Scientist: The target is the nitrogen fixation protein NifQ from Pseudomonadota: MSSTAPISDSVTSCHCRLIGAAAHRNDAVESVLARIIASWAYGQSVLPEWLGLGELEFHRMLHHHFPIIQPQSLLGYDHAPMCENNEEMDDLRKLLLNNRSQRSRSEHWLVEILIYGCLGKDHLWQDLGLWSRPDLSKLMADHFTPLYELNSKNMKWKKFLYKRLCETEGIYTCRAPSCEACADYSVCFGPED

The starting nanobody, numbered sequentially along its chain, is: QVQLVESGGGLVQAGGSLRLSCAASGSIAKYNSSGWYRQAPGKQRELVAAIGLYGDIDYADSVKGRFTLSRDNAKNTVYLQMNSLKPEDTAVYYCNVEGARRYWGQGTQVTVSS

Backbone model:
């Protein structure tokens, strides 16, 4: 089992450039965004074009957090298009927004990024392009603290989030009517770890 | 699929004001951004003002202090109040919303005479 895929030199170099360009020294959100962006720029995540933010919001996020980065240096990979908003995405958005730590206005960008990660088929930290599960745990602890505290049994994050959606709607219906939902269903109801 | 219809353009003397409106056929609050772009003859379309995920508004440097963007989510309408107009503001103004795709209105002409 590969618990940590080797991080490519291209991703590592990109990450270093982003960290060097960070607008707010020691900002936890910039640290996690730098890893996500670096992986995304080299196709090492499932995140779609613009990280799922749309072109304008993507540039606003870069300008806010990494103002001297040349956006063209990040835009060489041919990402999948963003998908149209749907009920699953609306449900996830509501859950995440209602459970923000409210420590950073950047949490709204993280919500959109997390939604697209949740639509992927693997572990959430891998689908986001983070480098380890502790990276995701820190993101959740810092910016979605109520969800972090509720996940007291350290469930896999997609399993936990979809379980919360099912409970919140009053029906335990994360029961997967499709193969894509079946993969998430197995995460929700399968053995731990 | 959203449709966007601009209104409020026209001819105005330098120093004057115009208010552009963009009526959307459906909810615009769910889009990642909404706002206005413009294109002068022989130039590329450029951002004028847009409101994003946080409700923050970006203005082009050339219009800051003179233009005010607002949005009425109940009416699915975006407004651009343009004050202290200059001849260089002459352009076709386009309403835009962005989600998975970008949607554009047909454009409305603004002409500022000297």
């Amino acid at each position: 089992m590969s618990s940590t895929a080797p991080i490519s030199d291209s991703v590592t170099s990109c990450h270093c450039r982003l960290i060097g360009a960070a607008a707010h020294r020691n900002d936890a959100v910039e640290s996690v965004l730098a890893r996500i962006i670096a992986s995304w720029a080299y196709g090492q995540s499932v995140l779609p074009e613009w990280l799922g933010l749309g072109e304008l919001e993507f540039h606003r996020m870069l300008h806010h957090h990494f103002p001297i980065i040349q956006p063209q240096s990040l835009l060489g990979y041919d990402h999948a298009p963003m998908c149209e908003n749907n009920e699953e995405m609306d449900d996830l958005r509501k859950l995440l927004l209602n459970n923000r730590s409210q420590r950073s206005r950047s949490e709204h960008w993280l919500v959109e990024i997390l939604i697209y990660g949740c639509l992927g088929k693997d572990h959430l930290w891998q689908d986001l392009g983070l480098w380890s599960r502790p990276d995701l745990s820190k993101l959740m602890a810092d910016h979605f603290t109520p969800l972090y505290e509720l996940n007291s049994k350290n469930m896999k994050w997609k399993k936990f989030l979809y379980k919360r959606l099912c409970e919140t709607e009053g029906i335990y219906t994360c029961r997967a009517p499709s193969c894509e939902a079946c993969a998430d269903y197995s995460v929700c109801f399968g053995p731990e770890d | 699929q959203v449709q966007l219809v601009e209104s409020g353009g026209g001819l105005v003397q330098a120093g004057g004001s115009l208010r552009l409106s963009c009526a959307a056929s459906g909810s615009i609050a769910k889009y990642n951004s909404s706002g206005w772009y413009r294109q002068a003859p022989g130039k590329q379309r450029e951002l004028v003002a847009a409101i994003g995920l946080y409700g923050d508004i970006d203005y082009a440097d050339s219009v800051k202090g003179r233009f005010t963007l607002s949005r009425d989510n109940a009416k699915n309408t975006v407004y651009l109040q343009m004050n202290s107009l200059k001849p260089e503001d002459t352009a076709v103004y386009y309403c835009n919303v962005e989600g998975a795709r970008r949607y554009w209105g047909q454009g409305t002409q603004v002409t500022v005479s000297s």

Structures and changes in binding alike are computed predictions here, not measurements.

The first trial is L53Y, in the binder's CDR2. What does it do?

Colleague: It is predicted to diminish binding greatly. The leucine rests against target E112, whereas the tyrosine variant has no reliable placement on the target. A large aromatic ring may not fit there.

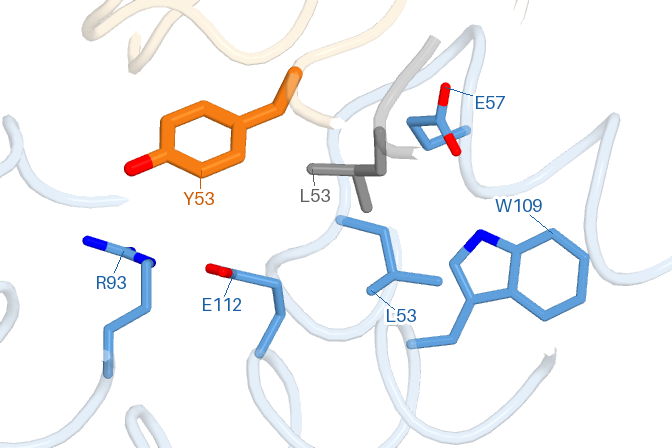
L53Y near target E57, R93, W109 and E112, with the old side chain gray, the new one orange and target residues blue. The close-ups each come from a single predicted structure, whose polar contacts are dashed; the text goes by what most predictions agree on, which may be fewer bonds.

Scientist: What about R101N, in CDR3?

Colleague: That replacement is predicted to diminish binding. The arginine has no consistent partner in this design, and asparagine gains a hydrogen bond to target E84. However, binder E98 loses its contact with target G54 and its bond to the backbone of target L56, which may outweigh the gain.

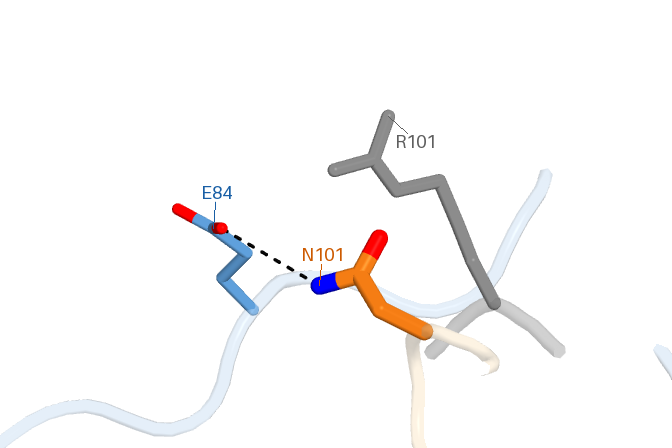
R101N with target E84.

Scientist: And R102K, one position along?

Colleague: R102K is predicted to boost binding, and this becomes the running best. Lysine keeps the arginine's salt bridge to target E55 and also packs against that residue. The slimmer side chain may settle closer while supplying the same positive charge.

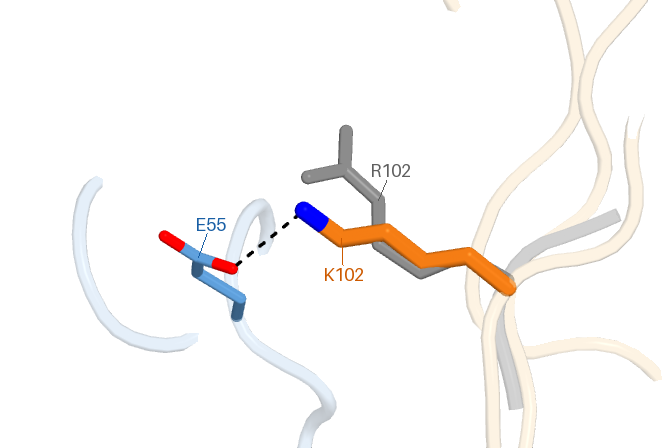
R102K beside target E55.

Scientist: With K102 in place, how does G99R in CDR3 fare?

Colleague: It brings a predicted boost in binding and joins the running best. Glycine only grazes target M82, while arginine lies against target N85, albeit near the positive target R93. Binder L53 gains a backbone hydrogen bond to target E57 and contact with target W109. Meanwhile, binder N32 stops packing against target L53, and binder A100 and Y103 lose target C83 and E84, respectively. The benefit may come from this wider rearrangement as much as from the arginine itself.

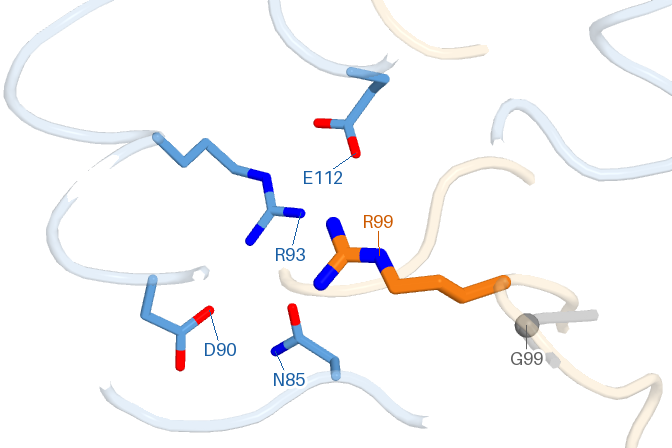
G99R among target N85, D90, R93 and E112.

Scientist: What happens with S33T, in CDR1?

Colleague: Predicted binding is essentially unchanged, so serine stays. It just brushes target L56 and E57. Threonine, with its extra methyl group, packs against both, and binder L47 also reaches target L56, but the added contact brings no evident advantage.

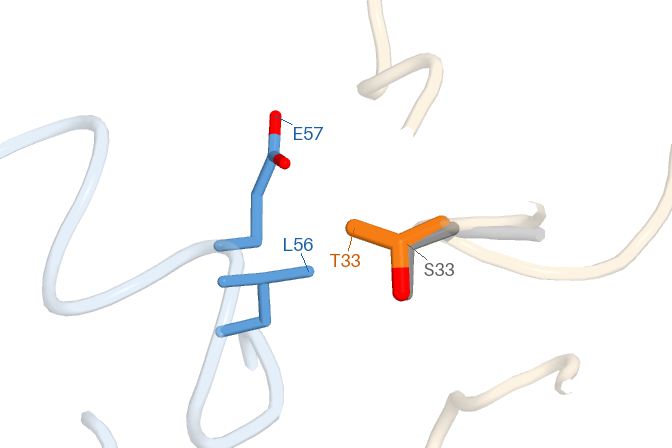
S33T with target L56 and E57.

Scientist: Back in CDR3, what does E98W do?

Colleague: It is predicted to diminish binding severely. The glutamate sits against target G54 and E55 and hydrogen bonds to the backbone of target E55 and L56, despite the negative charge on E55. With tryptophan, no dependable bound arrangement emerges. A carboxylate can accept hydrogen bonds from backbone amides, a role the bulky indole probably cannot fill.

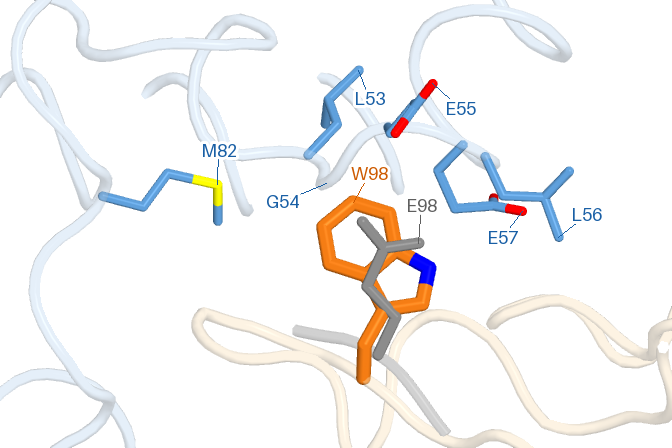
E98W laid onto the earlier design's pose, with target G54, E55, L56 and nearby residues.

Scientist: How does S33D in CDR1 compare with the running best?

Colleague: Predicted binding is greatly diminished. Where serine makes only glancing contact, aspartate meets target L56 and forms a salt bridge with target R60, but also approaches the negative target E57. Although some contacts appear elsewhere, binder L53 loses target H108 and W109, and binder E98 loses target G54. Repulsion from E57 may be unsettling the interface.

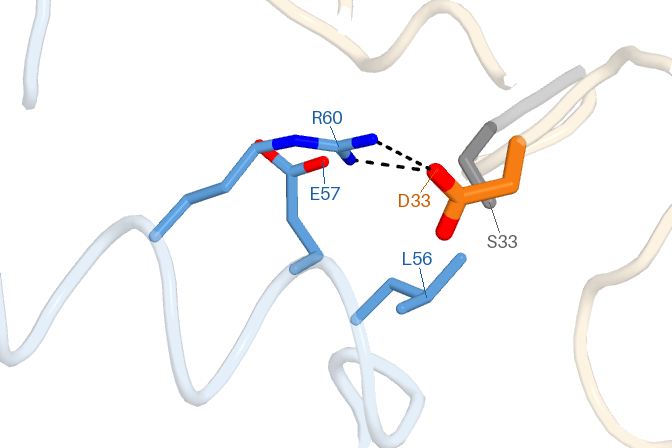
S33D near target L56, E57 and R60.

Scientist: What comes of D56E, in CDR2?

Colleague: Binding is predicted to stay about level, and aspartate is retained. In the running best, it holds target R60 through a backbone hydrogen bond and a salt bridge. The longer glutamate keeps both and adds a salt bridge to target R105. Either acid seems adequate beside these arginines.

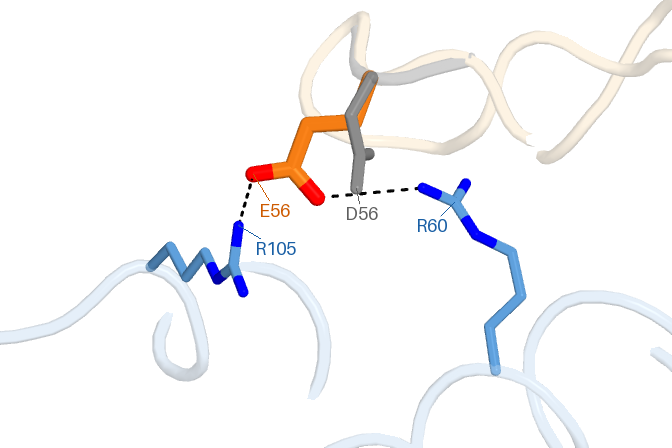
D56E with target R60 and R105.

Scientist: And G52D, in the same binder loop?

Colleague: This is predicted to diminish binding sharply. Glycine makes little contact with target E57 and R60. Aspartate pairs with R60 but presses against the like-charged E57. Binder N32 and Y54 gain contacts, while binder L53 loses its hold on target E57 and H108. As with S33D, reaching the arginine apparently cannot repay putting an acid beside E57, though crowding could also matter.

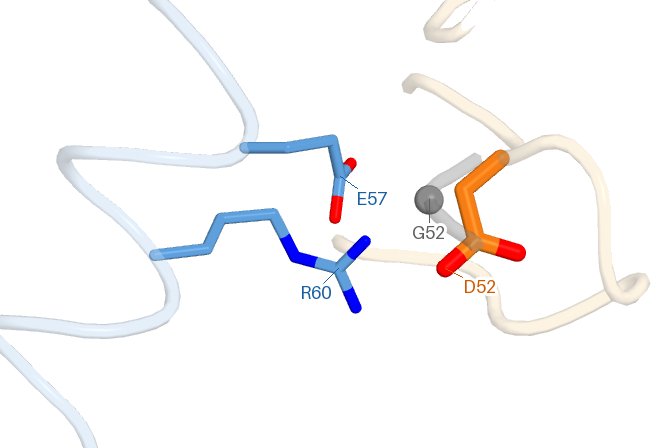
G52D alongside target E57 and R60.

Scientist: What does E98I do in CDR3?

Colleague: It greatly diminishes predicted binding. The glutamate's bonds to the backbone of target E55 and L56 are beyond a hydrocarbon side chain, and the variant cannot be placed with confidence. Since isoleucine and tryptophan differ so much in size, I infer that losing the polar group matters more than bulk alone.

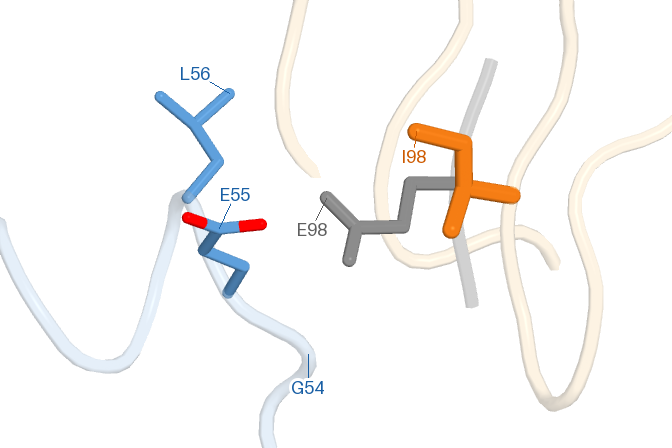
E98I with target G54, E55 and L56.

Scientist: How about N32D, in CDR1?

Colleague: Binding is predicted to diminish by a wide margin. Asparagine hydrogen bonds to the backbone of target L53, whereas aspartate simply lies against target G54. Binder L53 comes away from target E57, H108 and W109, and among other shifts, binder D56 nears the like-charged target E57. Exchanging a hydrogen bond donor for a negative charge may suit this acidic neighborhood poorly.

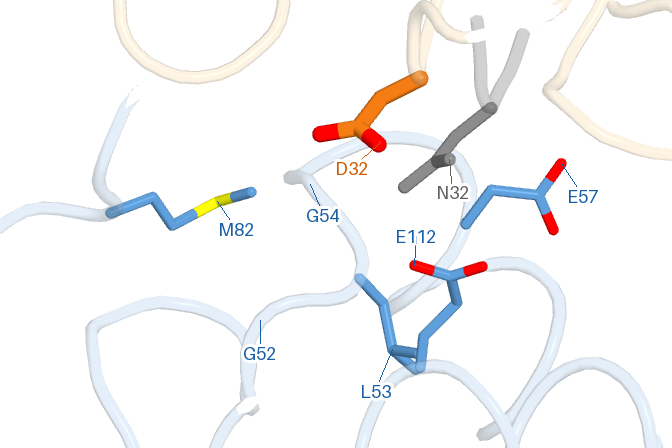
N32D near target G52, L53, G54, E57 and E112.

Scientist: Next door, what is the result of S33I?

Colleague: It is predicted to diminish binding heavily. Isoleucine turns serine's light touch on target L56 and E57 into packing, but binder E98 no longer packs against target G54 and E55. Threonine makes the same local contacts without a penalty, so the larger isoleucine may be nudging CDR3 out of position.

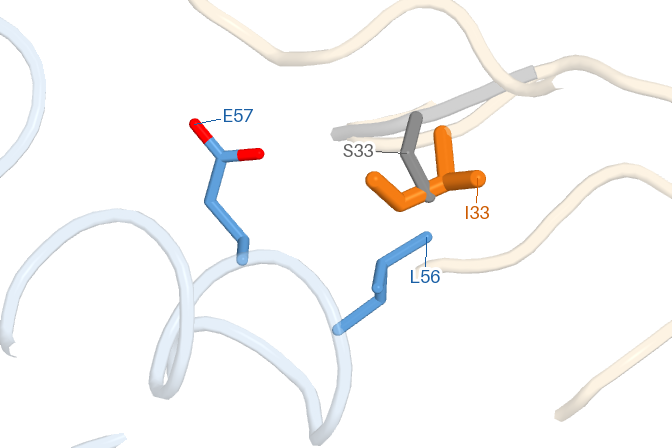
S33I beside target L56 and E57.

Scientist: And R101K, in CDR3?

Colleague: There is no appreciable change in predicted binding, so arginine remains. In the running best, unlike the starting design, binder R101 lies against target E84 and forms a salt bridge with it. Lysine keeps only the bridge, which suggests that the charge is the useful part.

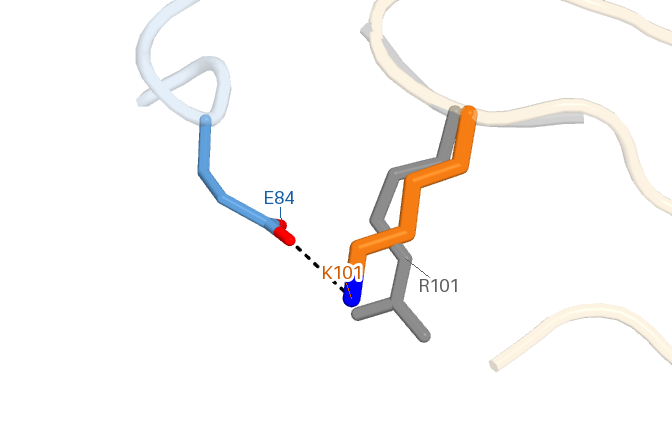
R101K with target E84.

Scientist: What does L53F do in the binder's CDR2?

Colleague: Phenylalanine is predicted to diminish binding greatly. Leucine now nestles among target E57, H108, W109 and E112, with a backbone hydrogen bond to E57. The ring instead contacts target R93, and binder E98 loses its bond to the backbone of target L56. Together with L53Y, this suggests a site shaped for leucine's compact, branched side chain rather than a flat ring.

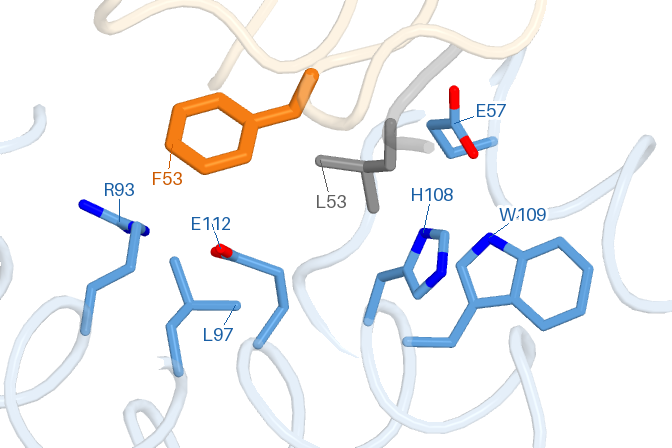
L53F among target E57, R93, H108, W109 and E112.

Scientist: How does D58E fare, further along CDR2?

Colleague: Predicted binding holds roughly steady, and the replacement is not carried forward. Both acids rest against target R60 and form a salt bridge with it. The flexible arginine can probably accommodate either length.

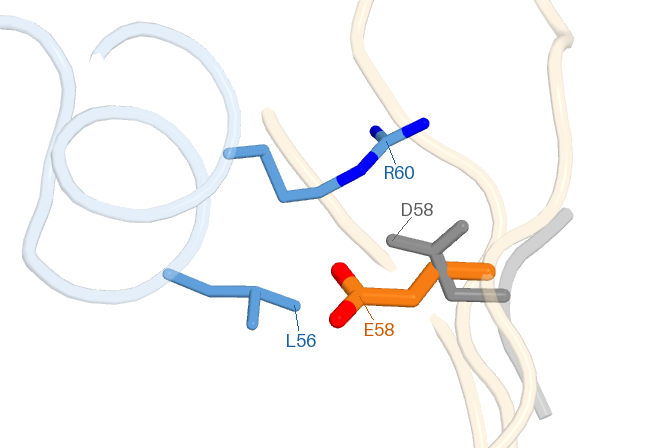
D58E with target L56 and R60.

Scientist: What about N32K, in CDR1?

Colleague: It leaves predicted binding much the same, so asparagine stays. Lysine trades the hydrogen bond to the backbone of target L53 for one to that of target G52, and touches target G54 and M82. Binder L53 loses the same packing as with N32D, so that loss alone cannot explain the aspartate result. Lysine may compensate by remaining a donor and avoiding negative charge, helped by new contacts from binder S33 and A50 to target L56.

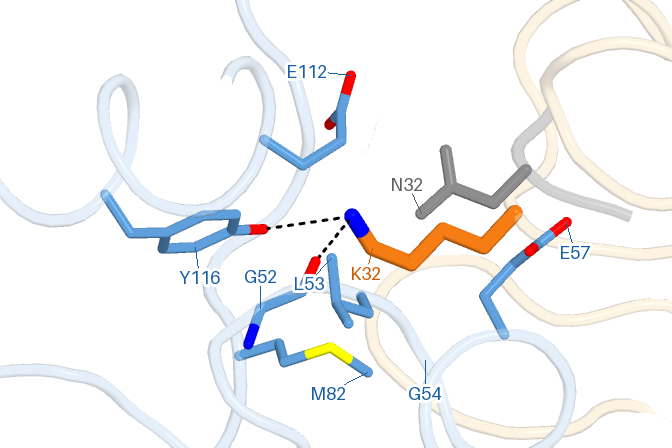
N32K near target G52, L53, G54 and M82.

Scientist: And Y54K, in CDR2?

Colleague: That is predicted to boost binding, and it enters the running best. Lysine keeps tyrosine's backbone hydrogen bond to target R105 and its packing against target R105 and W109, while both it and binder L53 give up target H108. These contacts do not explain the improvement.

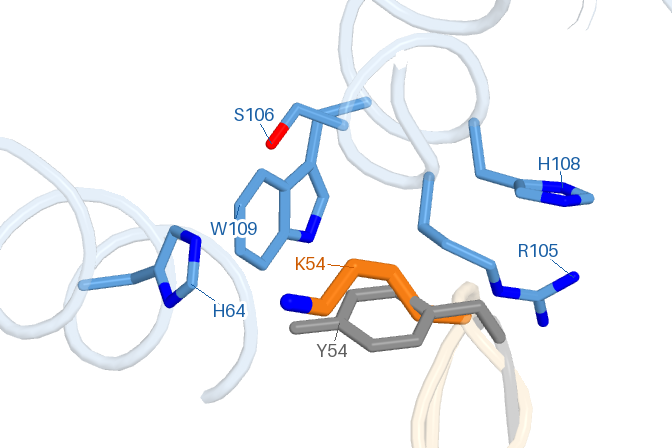
Y54K with target H64, R105, S106, H108 and W109.

Scientist: Which design comes out best overall?

Colleague: The one carrying Y54K/G99R/R102K. Together these replacements are predicted to boost binding greatly over the start, and the interface is modelled with confidence. Its sequence is: QVQLVESGGGLVQAGGSLRLSCAASGSIAKYNSSGWYRQAPGKQRELVAAIGLKGDIDYADSVKGRFTLSRDNAKNTVYLQMNSLKPEDTAVYYCNVERARKYWGQGTQVTVSS

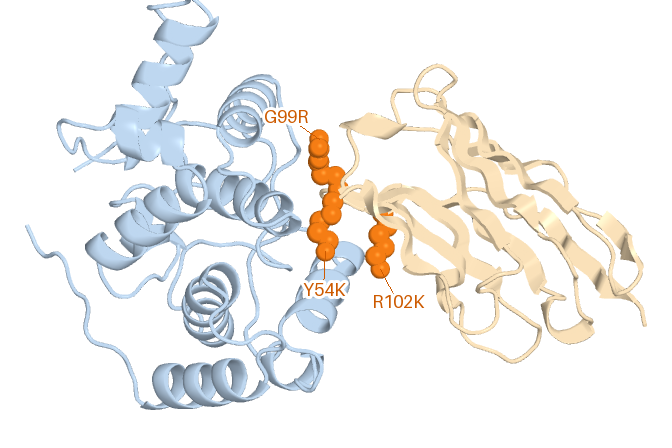
The whole final complex, with the target pale blue, the binder pale orange and the Y54K/G99R/R102K side chains as orange spheres.

Scientist: So what does this target want from a binder?

Colleague: The predictions favor keeping two apparent anchors. One is glutamate at binder position 98, bonded to the backbone of target E55 and L56. The other is leucine at binder position 53, against target E57, W109 and E112.

Around them, they favor charges matched to local partners: acids of either length at binder 56 and 58 for target R60, arginine or lysine at binder 101 for target E84, and lysine at binder 102 for target E55. Arginine at binder 99 and lysine at binder 54 are also favored, although each sits near a target arginine, so charge pairing is not the whole story. In CDR1, binder 32 appears to need a hydrogen bond donor for the target backbone, and binder 33 a small, neutral side chain.

The predictions disfavor aromatic rings at binder 53, hydrophobic replacements at 98, isoleucine at 33, asparagine at 101, and aspartate at 32, 33 or 52, near target E57. An added contact or salt bridge does not by itself boost predicted binding, so check what each replacement does to the rest of the interface.